The starting design is a nanobody that sits against a helix and the neighbouring loop and strand of a thioredoxin family protein from Actinomycetota. Every structure and binding effect described here comes from prediction, and none from measurement.

The target's sequence: MRITILTQASCHACDQAKLVLSRLAADYSFRVETIGLDTDEGRALAARNGVMFAPGVLIDGVMFSYGRLSEKRLRRHLSRSAVDTPGQPGPDRRRPSAAAHHNELHK

The starting nanobody, numbered sequentially along its chain: QVQLVETGGGLVQAGGSLRLSCATSGFTLSDYFTGWYRQAPGKERELVASIFPEGFTVYADSVKGRFTISRDNAKNTISLEMNSLKPDDTAVYYCNIKSVGSRGESNWGQGTQVTVSS

Co-folded model of the target and the binder:
């Protein structure tokens, strides 16, 4: 999982987003890429993803948020994706049918 | 691949100082988000300090004003200077590097033990 942060200078919300990423790195494995909005690449990414205010946060190239980064929302996202069962195969499933839920009644 | 070796831990009295060092190899430090983390017995691993490629530093509130993270790109080292140590700072300290690329993974070493006695 790659987290891209689109940043600019003198940006309190960007500094707070970096703090959020620093805290979550204790619990989750992810890569961080920092791209300045003053660069051609940063401007192109912001335009393509509809980032209206710094910071822009992309997860695997998909817009996650812009402006204030929520630690709670990002933690929830990371918990679903990055640190599942060790040795987890790719999304490979036998999907139990909804009828399986029908069969277990209350305990 | 990426190699991380933490050193500089030990036993110190409260109010004392230690300097931790993280030797790294196989890349250019200034391109990476890096940090120090710690884990005390029975607790979750927590942020201590981090430094971003552009040089922005982040500290946990519990260590702010007492600890200083730095990196030396010529020596490929990340350091944590710890002053005014307290018993609550007792933990195993780990350095970690978040990389950009198709193989970027969190790399955790064995860590270095810091024990602060009163």
């Amino acid at each position: 999982m790659r987290i891209t942060i689109l940043t600019q200078a003198s940006c309190h919300a960007c500094d707070q987003a970096k703090l959020v990423l620093s805290r979550l790195a204790a619990d989750y494995s992810f890569r961080v890429e920092t791209i300045g909005l003053d660069t051609d690449e940063g401007r192109a990414l912001a335009a393509r993803n509809g980032v209206m205010f710094a910071p822009g946060v992309l997860i695997d190239g998909v817009m996650f948020s812009y402006g204030r980064l929520s630690e709670k929302r990002l933690r929830r996202h990371l918990s679903r994706s990055a640190v599942d069962t060790p040795g987890q195969p790719g999304p490979d499933r036998r999907r139990p049918s909804a009828a399986a839920h029908h069969n277990e009644l209350h305990k | 691949q990426v190699q991380l070796v933490e050193t500089g831990g030990g036993l110190v009295q409260a109010g004392g100082s230690l300097r931790l060092s993280c030797a790294t190899s196989g890349f250019t430090l200034s391109d990476y988000f890096t940090g120090w983390y710690r884990q005390a017995p029975g607790k979750e691993r927590e942020l201590v300090a981090s430094i971003f490629p552009e040089g922005f530093t982040v500290y946990a509130d519990s260590v702010k004003g007492r600890f200083t993270i730095s990196r030396d790109n010529a020596k490929n080292t990340i350091s944590l200077e710890m002053n005014s140590l307290k018993p609550d700072d007792t933990a195993v300290y780990y350095c970690n590097i978040k990389s950009v690329g198709s193989r970027g993974e969190s790399n955790w070493g064995q860590g270095t033990q810091v024990t602060v006695s009163s």

The binder's CDR2 gathers around target K18: E54 forms a salt bridge to it, and F52, F56 and V58 rest against it. Further along the helix, binder F33, Y37, L47 and S50 surround target S22, while K98 in CDR3 reaches target A25 and Y28. Each variant is built on, and compared with, the best design so far, the current lead.

Binder S50 hydrogen-bonds to target S22, and S106 in CDR3 grazes target S29. Weaker or stronger: the binder with S50I and S106R? Much weaker, by prediction, with no reliable placement on the target. Isoleucine cannot keep the hydrogen bond and may crowd the helix, though the arginine could share the blame.

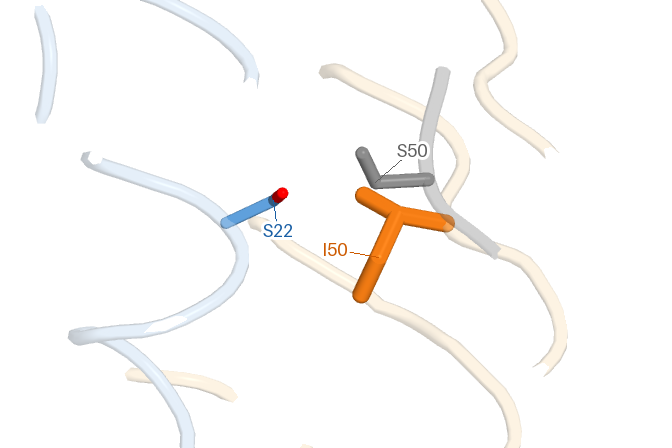
S50I beside target S22, with the old side chain gray, the new one orange and target residues blue. Throughout, dashed lines are the polar contacts of just the one model drawn; only those that persist from model to model count as bonds in the text.

Binder R103 in CDR3 has no lasting contact, and S106 only brushes target S29. Is predicted binding impaired by R103Q with S106L? No, it's preserved. L106 settles against target S29 and Q103 skims target R31, but these peripheral contacts seem to add little, and neither mutation is kept.

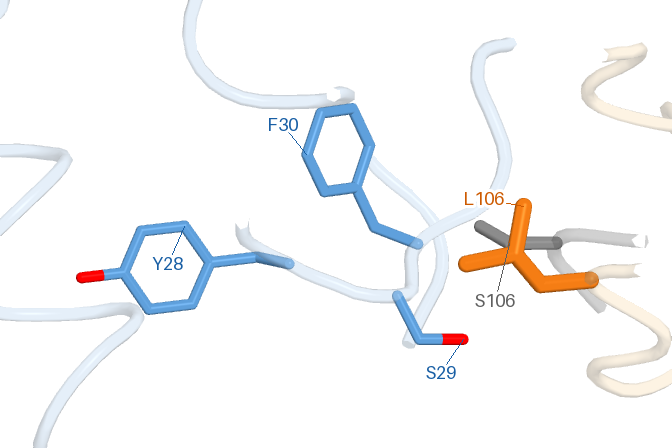
S106L with target Y28, S29 and F30.

Binder K98 lies against target A25 and hydrogen-bonds to the backbone of Y28, while S102 in CDR3 holds nothing steadily. Is the K98R, S102P variant expected to bind less well than the current lead? No, comparable binding is predicted. The pose shifts, R98 hydrogen-bonds to the backbones of target A25 and Y28, and P102 grazes target R31. Arginine apparently does much the same job as lysine, and the lead stands.

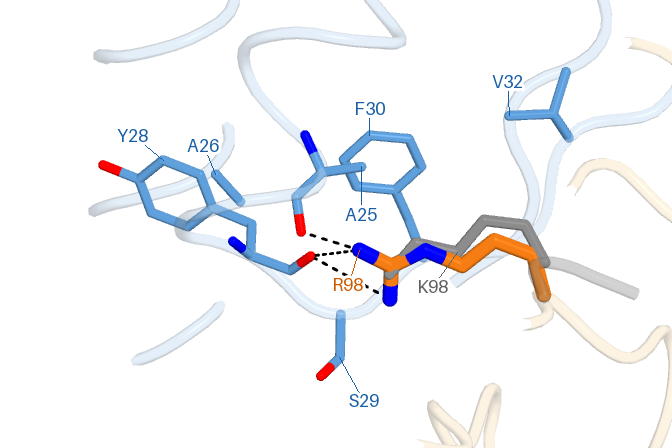
K98R among target A25, Y28, S29 and F30.

Binder S99 lightly touches R31 and V32 on the target's strand, and S102 has no regular partner. What does prediction say of S99P with S102G: gain, loss, or wash? A large loss, and no dependable pose emerges. Proline restricts a backbone and glycine loosens it, so either might disturb the shape of CDR3.

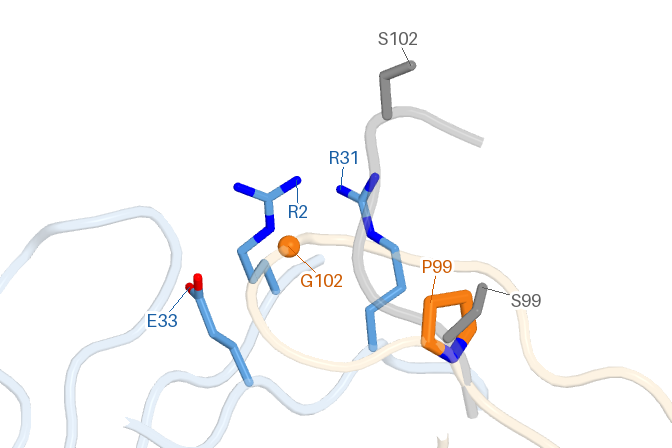
S99P and S102G laid onto the earlier pose, near target R2, R31 and E33.

Now take binder E54, the salt-bridge partner of target K18, along with the uncommitted S102. With E54F and S102V, is the binder expected to be weaker or stronger? Far weaker, and it cannot be placed with confidence. Trading a charge partner of lysine for a bulky ring is a plausible cause, although the valine is not tested separately.

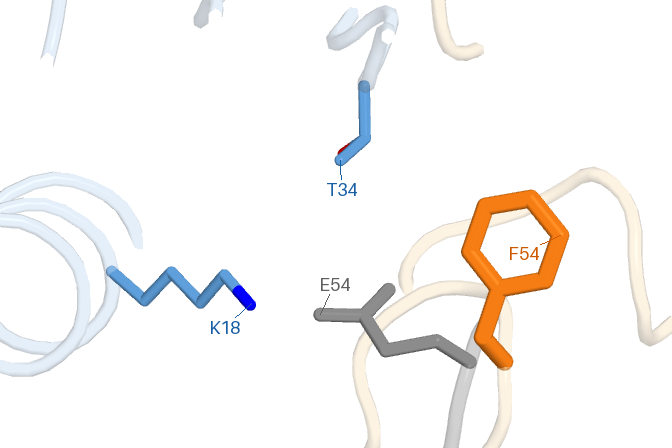
E54F laid onto the earlier pose, with target K18 and T34.

In CDR2, binder S50 bonds to target S22 and F52 leans on target K18. Do S50A and F52V impair modelled binding? Yes, severely, leaving the pose uncertain. One mutation removes a hydroxyl and the other shrinks a surface that covers the lysine, so two contacts are probably eroded at once.

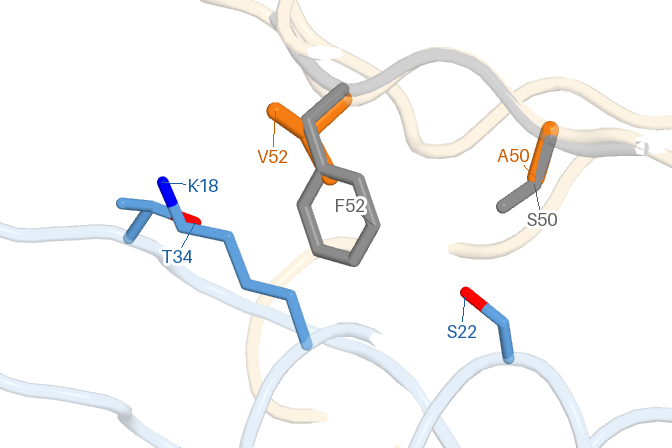
F52V and S50A laid onto the earlier pose, with target K18, S22 and T34.

Binder F56 rests on target D15 and K18, and S99 brushes the target's strand. Should poorer binding be expected from F56L with S99M? Yes, much weaker binding is predicted, without a trustworthy pose. Leucine offers neither a flat ring nor a charge to the lysine, and methionine may be too long for its place, but the two effects cannot be separated.

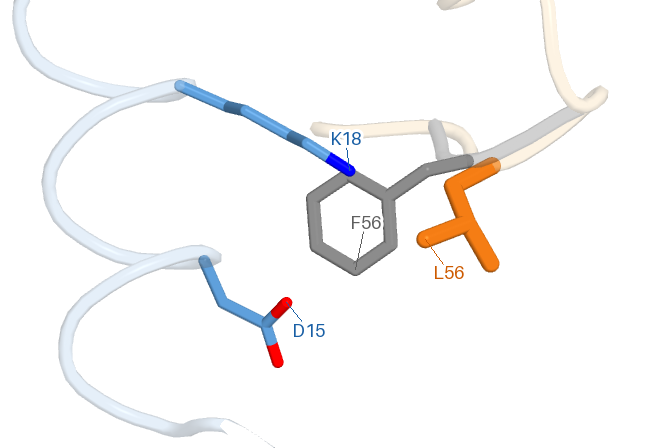
F56L laid onto the earlier pose, with target D15 and K18.

Suppose F56, on target D15 and K18, turns polar, and so does V100, a CDR3 residue without a steady contact. Is F56Q with V100T a predicted gain, loss, or wash? A loss. No pose is convincing enough to explain it through contacts, and the starting design remains the lead.

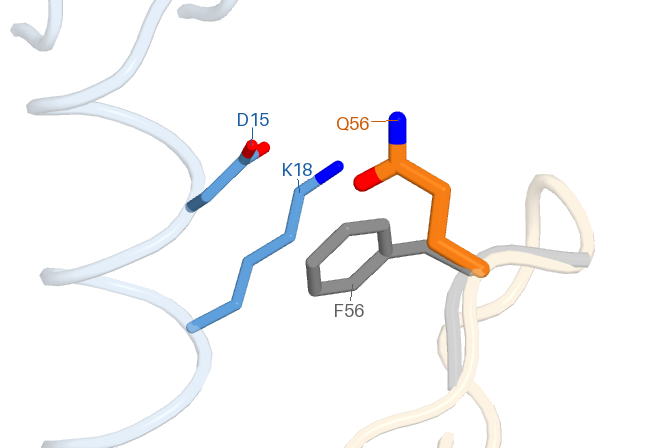
F56Q laid onto the earlier pose, with target D15 and K18.

Return to binder K98, which touches target A25 and bonds to the Y28 backbone, and to the unpartnered S102. Weaker or stronger with K98L and S102P? Stronger, the prediction says, and both mutations enter the current lead. L98 gives up the hydrogen bond but nestles against target A25 and F30, P102 makes a backbone hydrogen bond to target R31, and binder F33 moves from target A25 to L21. Since S102P brought no gain alongside K98R, leucine looks like the deciding difference, presumably because it suits this nonpolar patch.

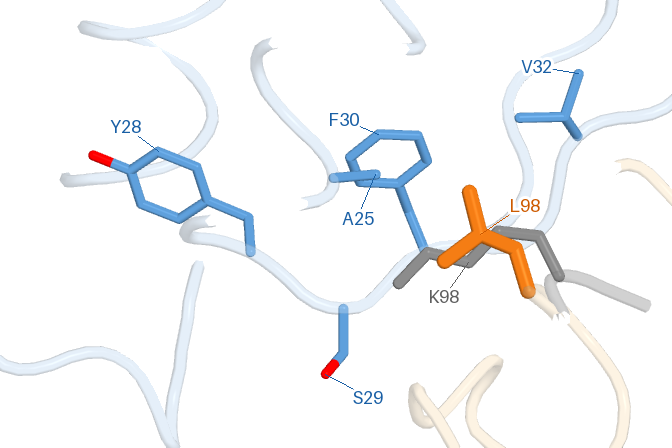
K98L among target A25, Y28, F30 and V32.

Binder D31 in CDR1 makes no stable contact, and F56 still covers target D15 and K18. Is computed binding impaired by D31N with F56D? Yes, it is. N31 stays unengaged, while D56 forms a salt bridge with target K18 but also sits near the like-charged target D15. In this pose, repulsion and the lost ring may outweigh the new bridge.

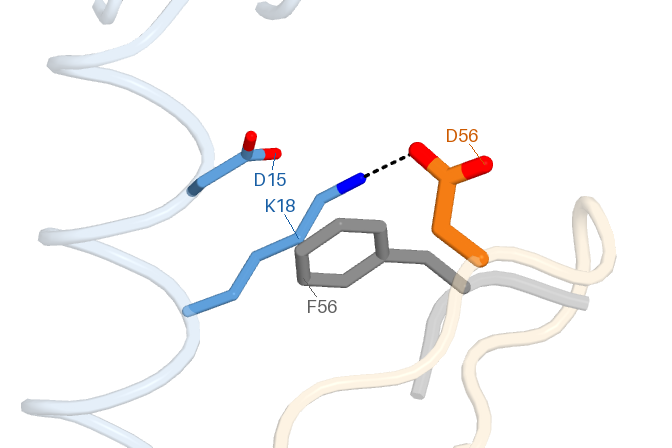
F56D with target D15 and K18.

Binder E54 pairs with target K18, and F56 lies on both K18 and D15. Together, E54Q and F56E move the negative charge along CDR2. Is this variant predicted to bind less well than the lead? Yes, far weaker binding is expected. E56 lies along target K18 and takes over the salt bridge, while Q54 merely skims target T34. The pose shifts: binder F52 gains target V32, but binder Y37 and S99 lose their packing on target A25 and R31 respectively. A salt bridge apparently cannot make up for poorer seating elsewhere.

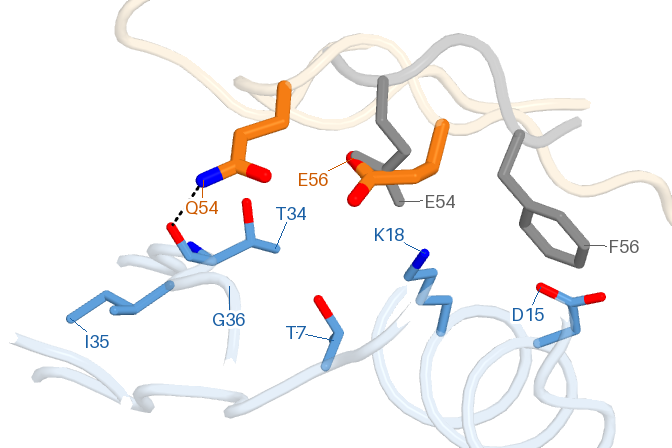
F56E and E54Q with target D15, K18 and T34.

Binder G104 in CDR3 lightly touches target S29, F30 and R31, and F56 sits on target D15 and K18. What is the forecast for F56Y with G104Y: gain, loss, or wash? A heavy loss. The binder repositions, leaving Y56 only faintly in touch with target D15 and K18, and Y104 with no steady partner. Perhaps a large ring cannot fit where glycine lies close to the target, though the added hydroxyl at 56 may also matter.

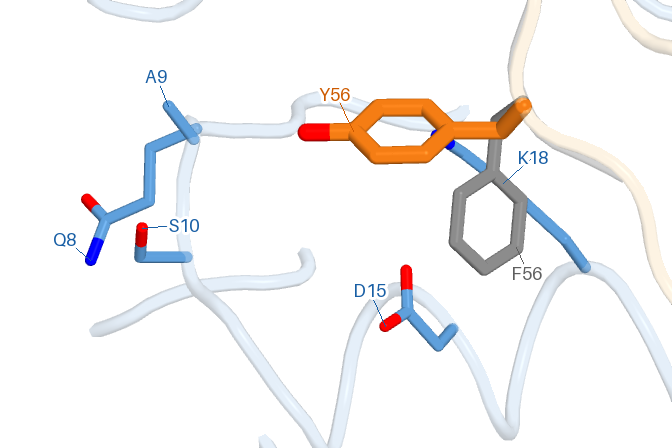
F56Y near target D15 and K18, with the old binder laid onto the new pose.

Binder N96 in CDR3 just reaches target A25, while F56 contacts target D15 and K18. Does prediction make F56L with N96D weaker or stronger? Much weaker, with no credible pose. A charge beside nonpolar alanine could be costly, and F56L has now appeared in two variants that fare badly, although never alone.

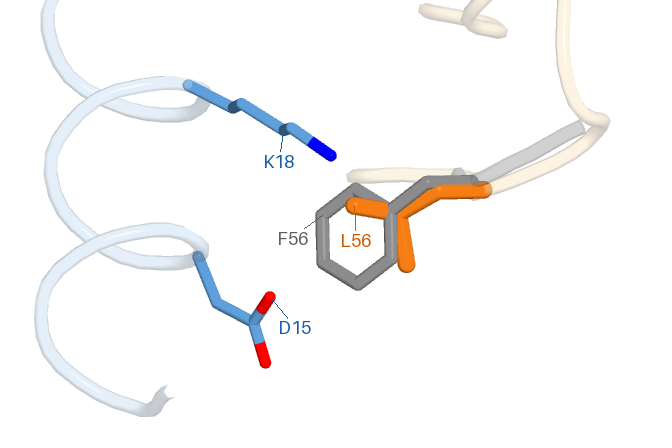
F56L overlaid on the lead's pose, beside target D15 and K18.

Binder F52 presses on target K18, and in the current lead S106 makes a backbone hydrogen bond to target S29. Is binding predicted to suffer from F52L with S106G? Yes, greatly, and the placement becomes unreliable. Like the earlier valine, leucine may cover the lysine less well than a ring does. Glycine could in principle keep a backbone bond, but may loosen the loop.

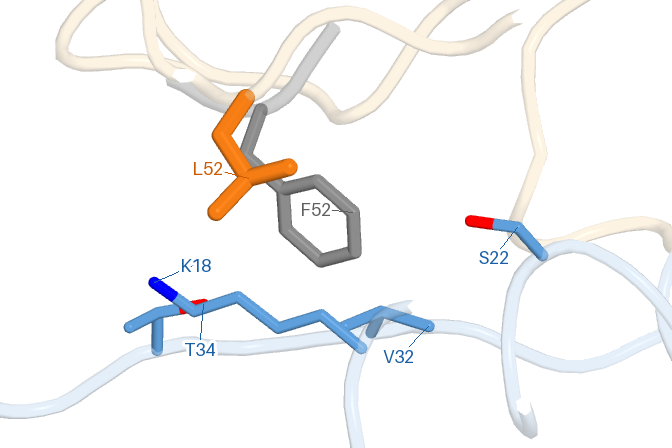
F52L laid onto the earlier pose, with target K18, S22, V32 and T34.

Binder L98 sits against target A25 and F30, and F56 against target D15 and K18. Would weaker binding be expected from F56W with L98R? Yes, far weaker binding is predicted, and no clear pose appears. Arginine at 98 is tolerated in an earlier variant, so it is probably not the whole story: giving up leucine's nonpolar fit may combine with an oversized tryptophan.

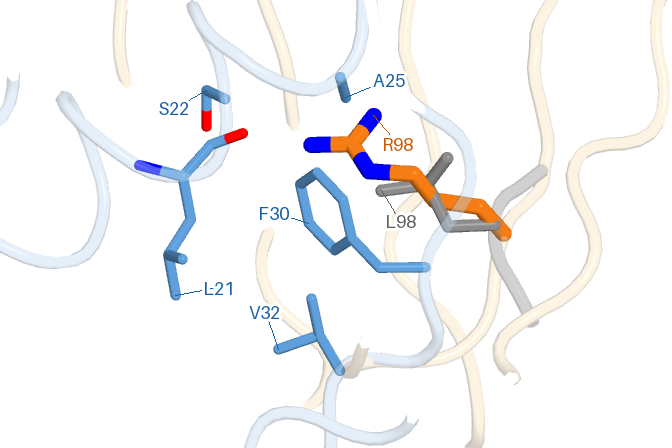
L98R laid onto the earlier pose, among target L21, A25, F30 and V32.

Binder E54 bridges to target K18, and R103 now brushes target M1 and R31. Gain, loss, or wash for E54D with R103A? A large predicted loss, with no secure placement. Aspartate keeps the charge but is one carbon shorter, so reach may matter at 54, though a contribution from the alanine cannot be excluded.

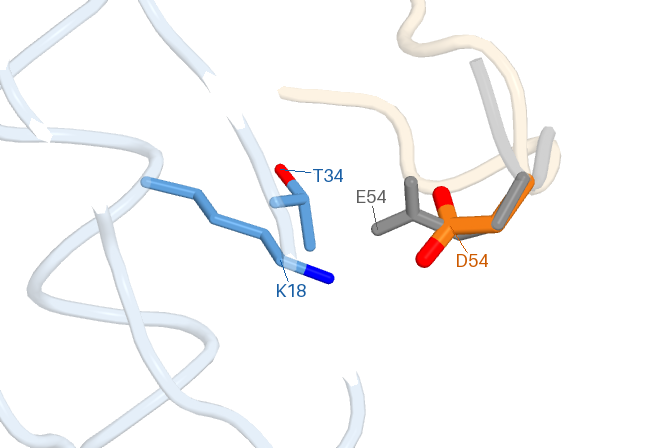
E54D laid onto the earlier pose, with target K18 and T34.

The binder's own T34, in CDR1, has no steady contact, while F56 rests on target D15 and K18. Weaker or stronger: the binder with T34S and F56D? Much stronger by prediction, and this becomes the current lead. S34 still has no stable contact, but the pose shifts, and D56 forms a salt bridge to target K18 without the close approach to D15. Binder Y32 gains target R31, F52 gains target L21, and F33 returns from target L21 to A25. Binder E44 also leaves the like-charged target D27.

F56D is predicted to weaken this same parent when paired with D31N, so the aspartate cannot take the credit alone. The smaller serine may let the binder settle differently, but its contacts do not show how.

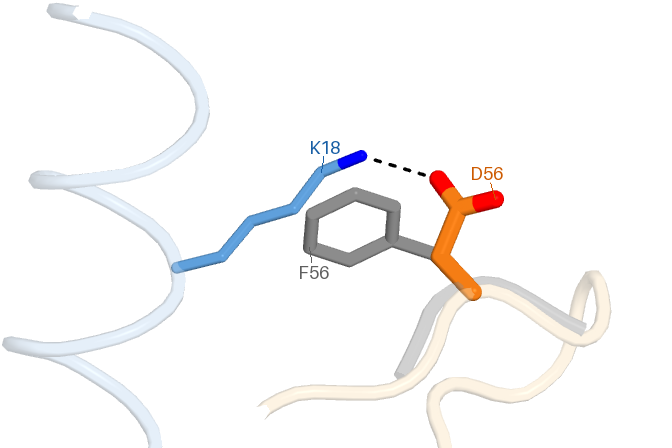
F56D with target K18, the old binder laid onto the new pose.

Binder D56 now pairs with target K18, and S106 holds target S29 through both backbone and side-chain hydrogen bonds. Is modelled binding impaired by D56G with S106K? Yes, badly. G56 makes no lasting contact, and K106 bonds instead to the backbones of target A25 and Y28. The pose moves, and binder Y32 loses target R31. The new bonds seem a poor exchange for the salt bridge and the hold on target S29.

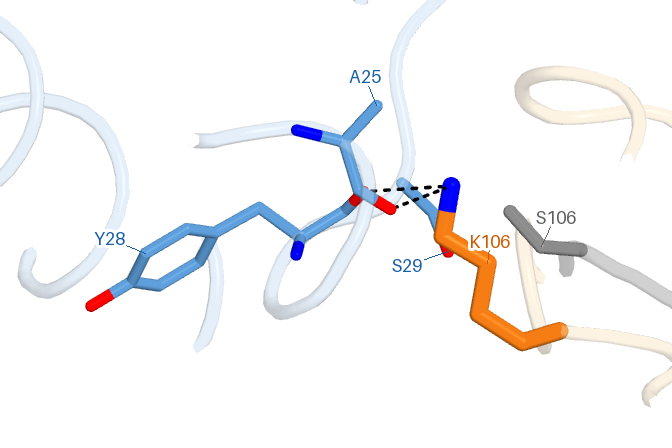
S106K with target A25, Y28 and S29.

Binder S99 lies snugly against target F30 and R31 in this lead, with D56 bridging to target K18. Would the D56P, S99N variant be expected to bind less well? Yes, much weaker binding is predicted. P56 and N99 only graze those partners, and as the pose shifts, binder Y32 loses target R31, L98 loses target F30, and S106 loses its backbone bond to target S29. Proline cannot pair with a charge and asparagine may be too large here, so both ends of the interface could be loosened.

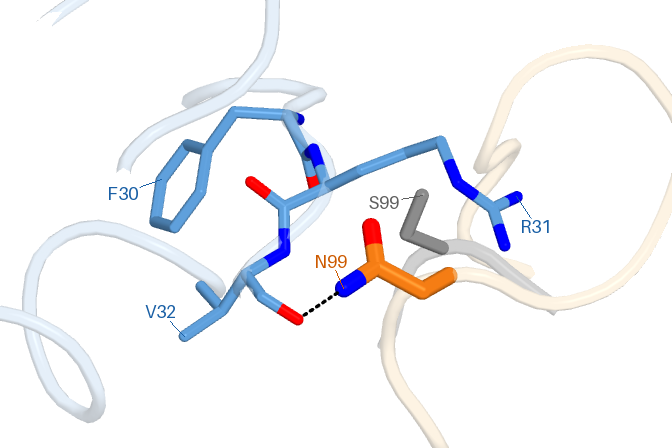
S99N with target F30, R31 and V32, the old binder laid onto the new pose.

The best design overall therefore carries T34S, F56D, K98L and S102P. It has a confidently modelled interface and is predicted to bind far better than the start.

Its sequence: QVQLVETGGGLVQAGGSLRLSCATSGFTLSDYFSGWYRQAPGKERELVASIFPEGDTVYADSVKGRFTISRDNAKNTISLEMNSLKPDDTAVYYCNILSVGPRGESNWGQGTQVTVSS

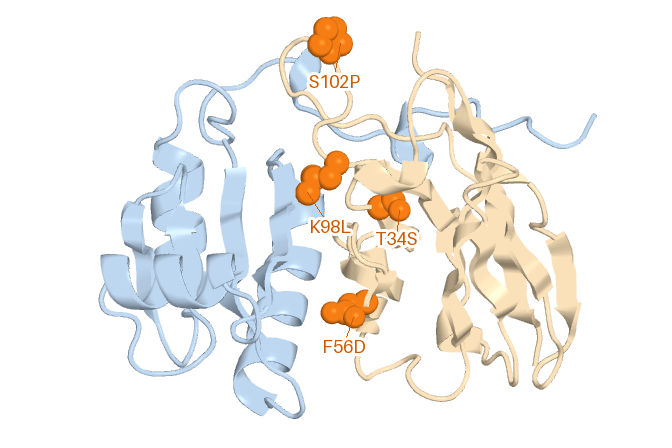
The final complex, with the target pale blue, the binder pale orange and side chains that differ from the start as orange spheres.

What does this target want from a binder? Around target K18, the predictions favor an aromatic ring at binder 52, valine at 58 and aspartate at 56, the last only in the pose reached with S34, clear of target D15. They also favor keeping binder E54, which in the final design hydrogen-bonds to target T34. Along the helix, binder F33, Y37, L47 and W108 cover target S22, R23, A25 and A26, with Y37 and the small, polar S50 supplying hydrogen bonds to target S22.

Toward the target's loop and strand, the predictions favor nonpolar leucine at binder 98 against target A25 and F30, with P102 alongside. Small serines at binder 99 and 106 fit against target S29 through R31, and binder Y32 adds packing on R31.

The predictions disfavor variants that shrink binder 52, replace 50, 54 or 99, add bulk at 104, or strip the charge from D56. Since all these mutations come in pairs, each warning is provisional, and a new hydrogen bond or salt bridge is best judged by how the whole binder sits afterward.